Side chain choices in a minibinder against a clostridial transposase family protein

The surface in question belongs to a transposase family protein from Clostridia. It brings together a short helix near the start of the chain, neighboring loops and part of a later helix, mixing nonpolar side chains with charged ones. A 77-residue minibinder covers it, mainly with its first and second helices. All structures and binding outcomes here are computed predictions, and none is measured.

The target sequence is: MQAINAFEIQSFFPEDSLIITNIENKDHQIIIKMKSKSSSCECPACHTTSNHYHGTYVRKVQDLPILGKRVLLEITSHEYCCDNEECEVVTIAETYHGFLNSYSRKTERLEDFICILALETSCEGASRICK

The starting binder is: SMRNLLLHRFMVLYAALHEVAGDDAEGQALMQEIVAIVQKYRTSSQAPATIREMRREVESVARRAHRVVRRVYAAAQ

Computed backbone of the complex, before any changes:
Amino acid sequence: MQAINAFEIQSFFPEDSLIITNIENKDHQIIIKMKSKSSSCECPACHTTSNHYHGTYVRKVQDLPILGKRVLLEITSHEYCCDNEECEVVTIAETYHGFLNSYSRKTERLEDFICILALETSCEGASRICK
Amino acid sequence: SMRNLLLHRFMVLYAALHEVAGDDAEGQALMQEIVAIVQKYRTSSQAPATIREMRREVESVARRAHRVVRRVYAAAQ
């Protein structure tokens, strides 16, 4: 029993729109594959809920380690067309507020951990330079 | 967020137990307890009192997981 079961660890990821489809435990890293289960998303500009599916794309995002190994998330995300014809935005990439920042290659919790380390290594506390 | 960092801490403990506990009844029960704790806190507020409770749970589970792992390795000798 060496493989981690996807059903067993789903709850440790704080994003309901993503489902774990596979876990690969390799010699030097663990790859967790996820896909979006969304059927719509909100346009960031006009806030119209849009459900015109445009396609998918894969993001590779680093998360905090387990079992002494690096963790890489391979996330298949959805894109949608904005349904508001008056909106300048044509294509909407899904967002995962509280879990991943847009275009980031690290989970928010990994970024938080790095920020905590930076603050702990500063004699003056770095004055909240982490965002 | 601190909640999400603590969720990861629980995942570290779960993964370690999964690797070493095998069919050990106490290890399996602890793994299920970790999932229940995580499900409780997964969407909870990040109020300081809630985070303190969650941190106490992590520490309690960590001590119990360590004892399970040590017992399992001792029995394998």

Each variant carries one mutation of the parent, the best binder so far, and is compared with that parent.

Does E19K, in the binder's first helix, improve predicted binding? No, it stays about the same, and the parent is kept. The glutamate rests against target L67, whereas lysine only grazes target M1. Binder A16 picks up contact with L67, which may offset the losses here and at binder H8 and H18.

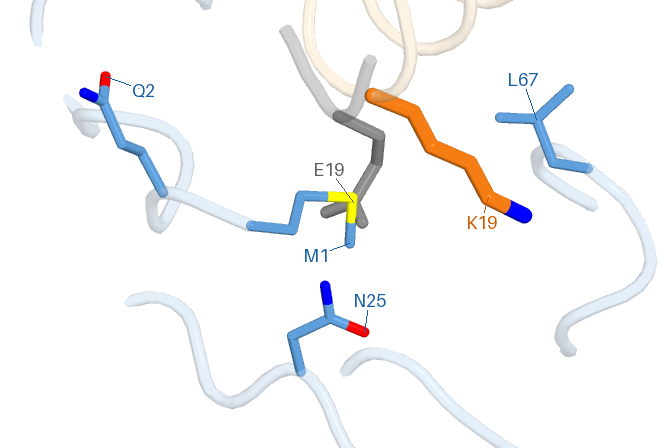
E19K beside target M1, Q2, N25 and L67, with the old side chain gray, the new one orange and target residues blue. Each close-up shows one of several predicted models, with close polar atoms joined by dashes; the text goes by what most predictions agree on, which may be fewer bonds.

N4W, early in the first helix, would impair recognition of the target. True? True, predicted recognition suffers, so N4 stays. The asparagine lies against target P14 and R109 and hydrogen bonds to the backbone of target G98. The tryptophan variant cannot be placed reliably, but a bulky ring is plausibly a poor substitute for a small hydrogen-bonding group.

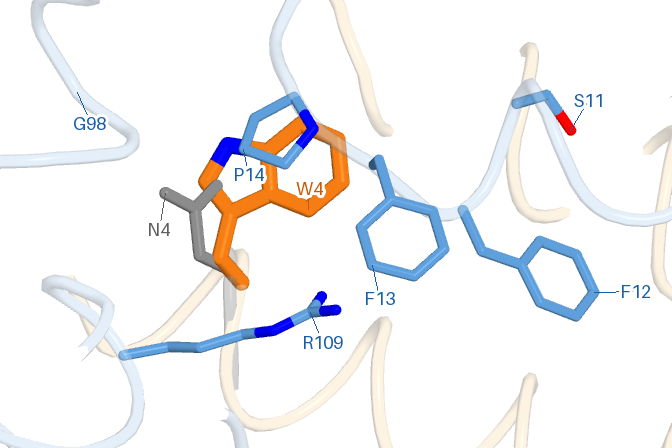
N4W with target S11, F12, F13, P14, G98 and R109.

True or false: with Y14R in the first helix, the binder no longer binds as well as the parent. True, it is predicted to bind far less well and is dropped. Tyrosine hydrogen bonds to target E8 while its ring meets target I9 and F12. Arginine could in principle pair with E8, yet no dependable arrangement emerges, suggesting that charge cannot replace the ring.

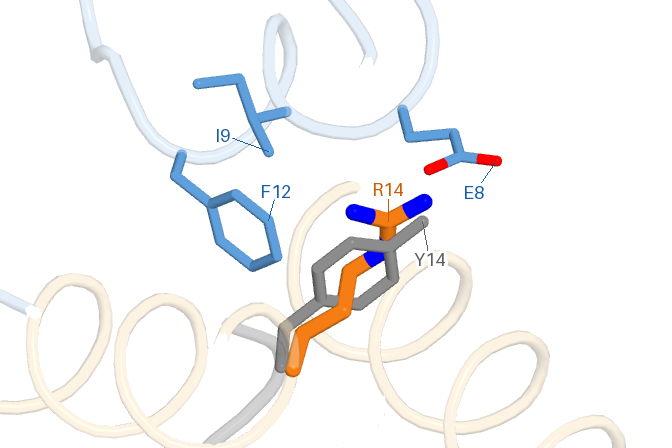
Y14R laid onto the parent's pose, with target E8, I9 and F12.

Does the F10M variant, also altered in the first helix, bind less well than the parent? Yes, modelled binding is weaker, and the parent stands. Both side chains touch target F12, but binder H8, H18 and E19 lose contacts elsewhere. Flexible methionine may seat the helix less firmly.

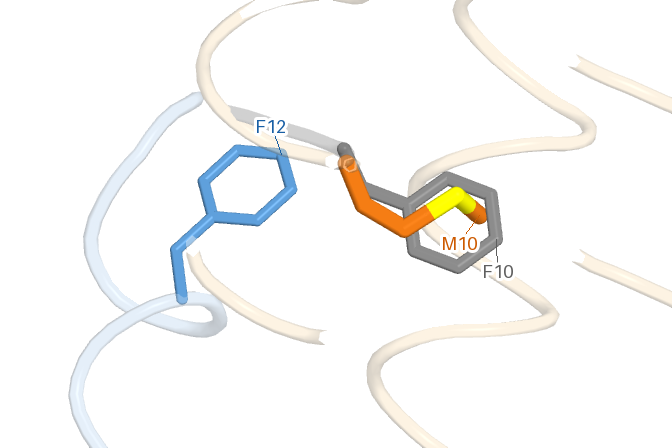
F10M beside target F12.

Can you say whether the binder attaches better after V38L, in its second helix? No, it is expected to attach far less well, and the mutation is discarded. Valine sits against target S11 and F12, while the leucine variant has no trustworthy placement. The longer side chain probably crowds the target helix.

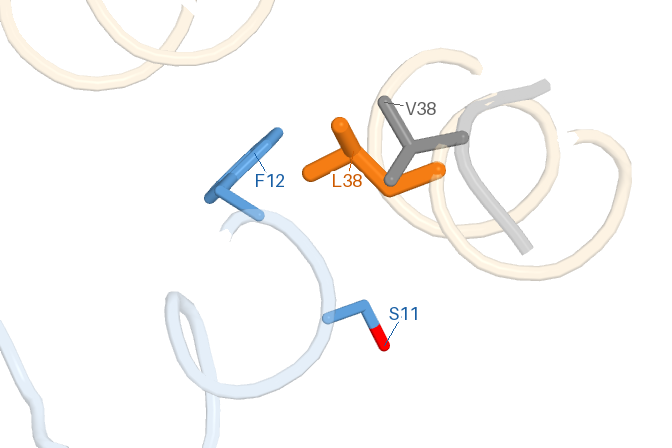
V38L laid onto the parent's pose, with target S11 and F12.

Does Y14L make the binder bind better? No, predicted binding falls sharply, so Y14 remains. Leucine is nonpolar, but it offers neither a hydroxyl for target E8 nor a flat ring for target I9 and F12, and the variant's position on the target is uncertain. Taken with the arginine result, this suggests that the site favors tyrosine's combination of features.

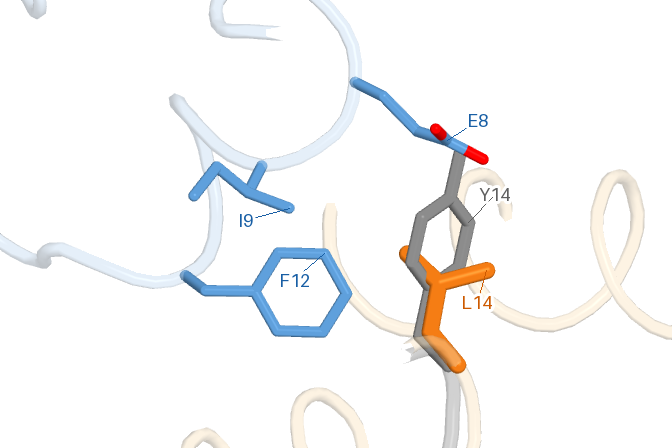
Y14L with target E8, I9 and F12.

A15F, in the first helix, would impair recognition. True? Not true; predicted recognition improves greatly, and this variant becomes the parent. Alanine touches only target L67, whereas phenylalanine reaches target I4, I9, I30 and I66. Filling this cluster of isoleucines likely buries much more nonpolar surface. Binder V12 and A16 now meet target L67, while some contacts of binder H8, H18 and E19 disappear.

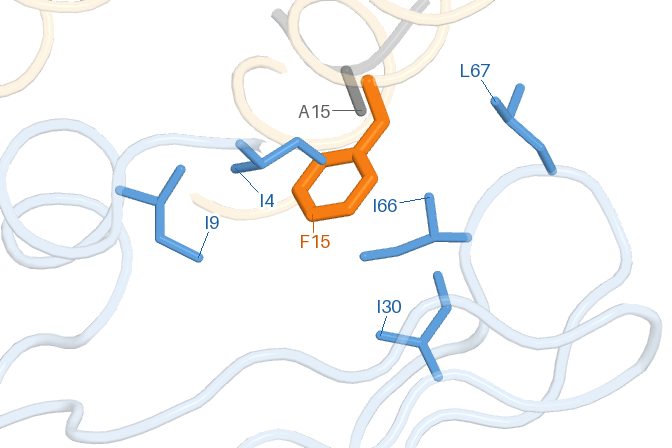
A15F among target I4, I9, I30, I66 and L67.

True or false: with V38G, the binder no longer binds as well as the parent. False; it is predicted to bind better, and V38G is carried forward with A15F. Glycine gives up most of valine's contact with target S11 and F12, but binder L7 gains contact with F12, and binder Y14 and V35 with target E8. Removing the side chain seems to let the surrounding surfaces settle closer.

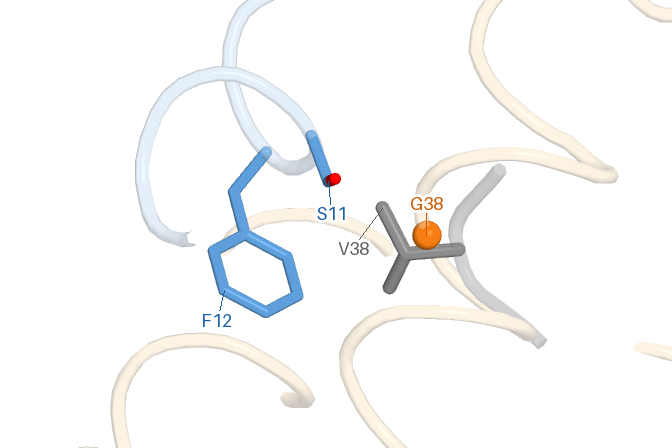
V38G beside target S11 and F12.

Does the F15L variant bind less well than the parent? Yes, computed binding drops, so F15 is retained. Leucine still touches target I4, I9 and I66 but falls short of I30. It apparently fills the nonpolar hollow less completely than the ring does.

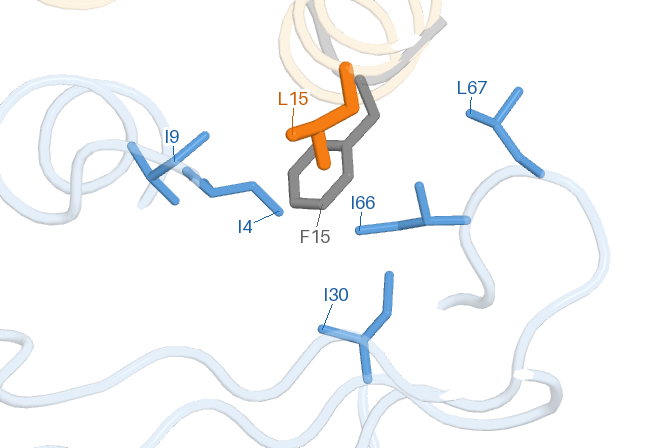
F15L among target I4, I9, I30, I66 and L67.

Would you say the binder attaches better after L5W, early in the first helix? No, it is predicted to attach about as before, and L5 stays. Leucine leans on target R109, while tryptophan leans on target F113 instead. The exchange appears to be roughly even.

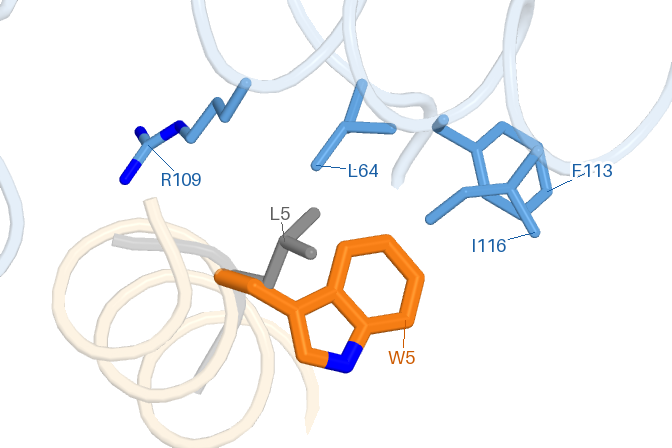
L5W with target L64, R109, F113 and I116.

Does H8F, in the first helix, strengthen binding? No, the prediction is weaker binding, and H8 is kept. Histidine hydrogen bonds to the backbone of target L64 and P65. Phenylalanine touches the same neighbors, target L64, I66 and R109, but cannot form those bonds, which probably explains the decline. Binder V12 also loses contact with target I66 and L67.

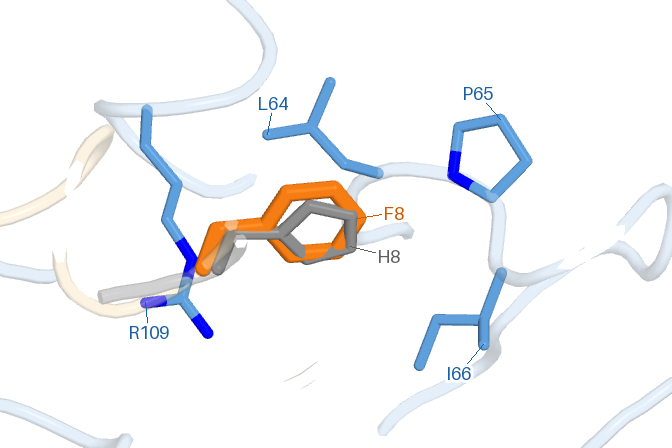
H8F with target L64, P65, I66 and R109.

M11L, midway along the first helix, would impair recognition. True? Not true; modelled recognition holds steady, and the parent is unchanged. Leucine keeps methionine's contacts with target F12, F13 and I66 and adds I9. Elsewhere, binder L7 and R42 gain contacts while N4 and Y14 lose some. Either nonpolar side chain seems to suit this spot.

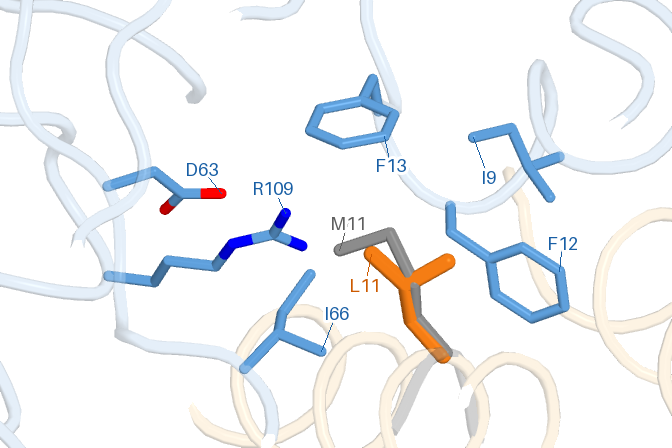
M11L with target I9, F12, F13, D63, I66 and R109.

True or false: with V12E in the first helix, the binder no longer binds as well as the parent. False; it is expected to bind about as well, though the mutation is not adopted. Valine touches target I66 and L67. Glutamate stays against I66 and hydrogen bonds to the backbone of L67, perhaps compensating for the lost nonpolar contact.

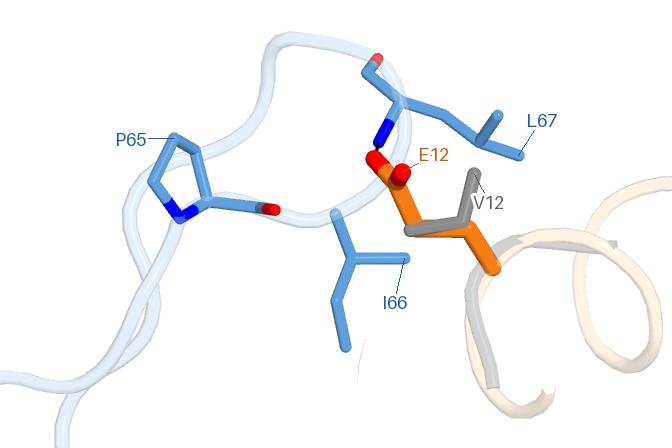
V12E beside target P65, I66 and L67.

Does the F10L variant bind less well than the parent? No, it is predicted to bind better and becomes the parent. Leucine meets target F12 just as phenylalanine does, and binder Q39 loses a hydrogen bond to target S11. The contacts do not explain the gain, although a compact, branched side chain may fit more comfortably here than a ring or methionine.

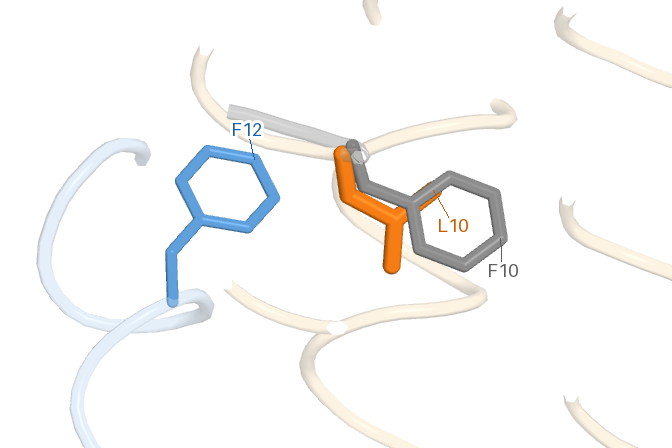
F10L beside target F12.

Can you tell whether the binder attaches better after L10Y? No, modelled attachment is weaker, so L10 stays. Tyrosine also touches target F12, and the bond from binder Q39 to target S11 returns. That bond accompanies both aromatic residues at this position, a reminder that an extra hydrogen bond need not mean a better design.

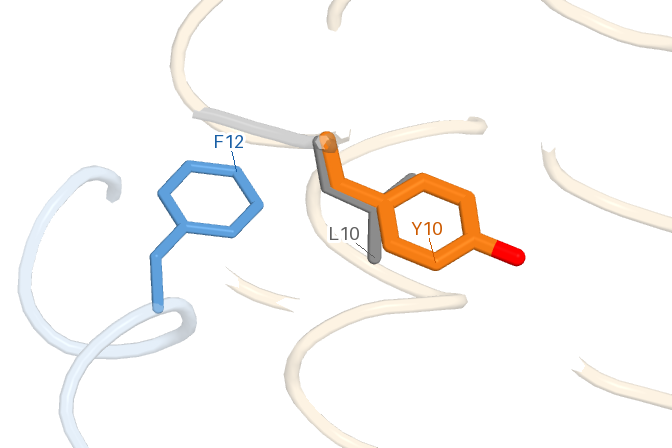
L10Y beside target F12.

Does G38L make the binder bind better? No, predicted binding is far worse, and glycine is kept. Where glycine just brushes target S11 and F12, leucine again leaves the complex without a reliable arrangement. The same outcome in a different parent supports the idea that space is tight.

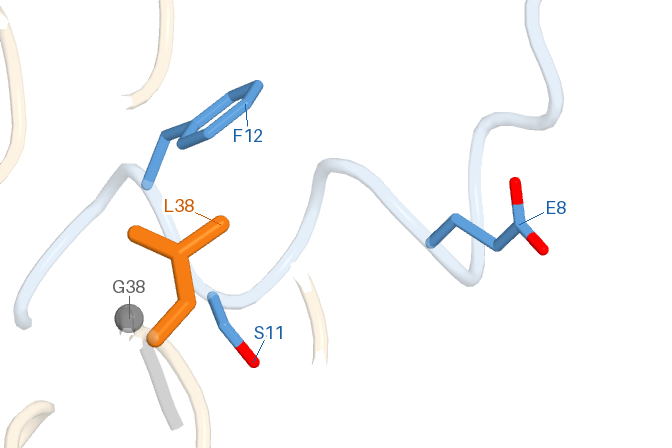
G38L with target E8, S11 and F12.

G38T would impair recognition. True? True, predicted recognition is greatly impaired, and the parent stands. Threonine presses against target S11 and F12 and even hydrogen bonds to S11. However, binder L7 loses contact with target F12, and binder Q32 and V35 lose their interactions with target E8. Even this modest side chain probably props the surfaces apart.

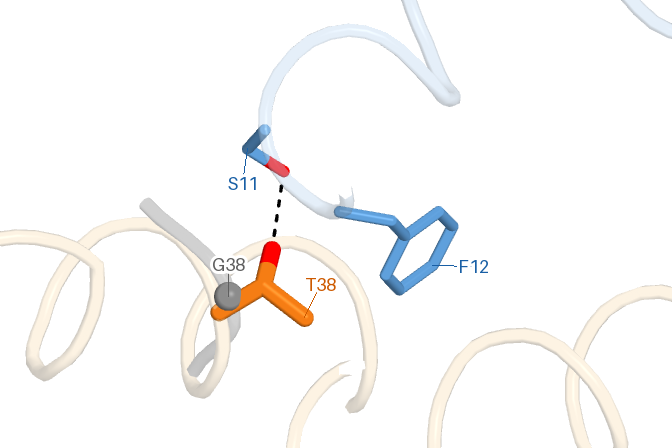
G38T beside target S11 and F12.

The best design overall combines F10L, A15F and V38G. It is predicted to bind far better than the starting binder, and its interface is modelled with confidence.

Its sequence is: SMRNLLLHRLMVLYFALHEVAGDDAEGQALMQEIVAIGQKYRTSSQAPATIREMRREVESVARRAHRVVRRVYAAAQ

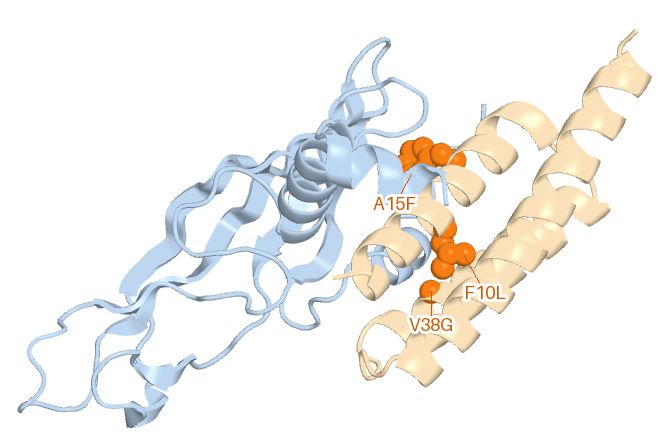
The whole final complex, with the target pale blue, the binder pale orange and side chains that differ from the start as orange spheres.

The predictions favor a binder that supplies bulk at the target's isoleucine cluster and leaves room beside target S11 and F12. That means phenylalanine at binder position 15, in preference to leucine or alanine, and glycine at 38, where valine, threonine and leucine all fare worse. Around target F12, they favor leucine at binder position 10 over methionine, phenylalanine or tyrosine, and accept methionine or leucine at 11. Binder positions 5, 12 and 19 tolerate the substitutions tried without benefiting from them.

They also favor keeping the binder's well-placed polar groups: N4 and H8 for the backbone of the target's loops, and Y14 for its hydroxyl at target E8 and its ring against target I9 and F12. The changes to avoid are trading these for nonpolar bulk, replacing the tyrosine with arginine, and adding a side chain at position 38 for the sake of a local contact.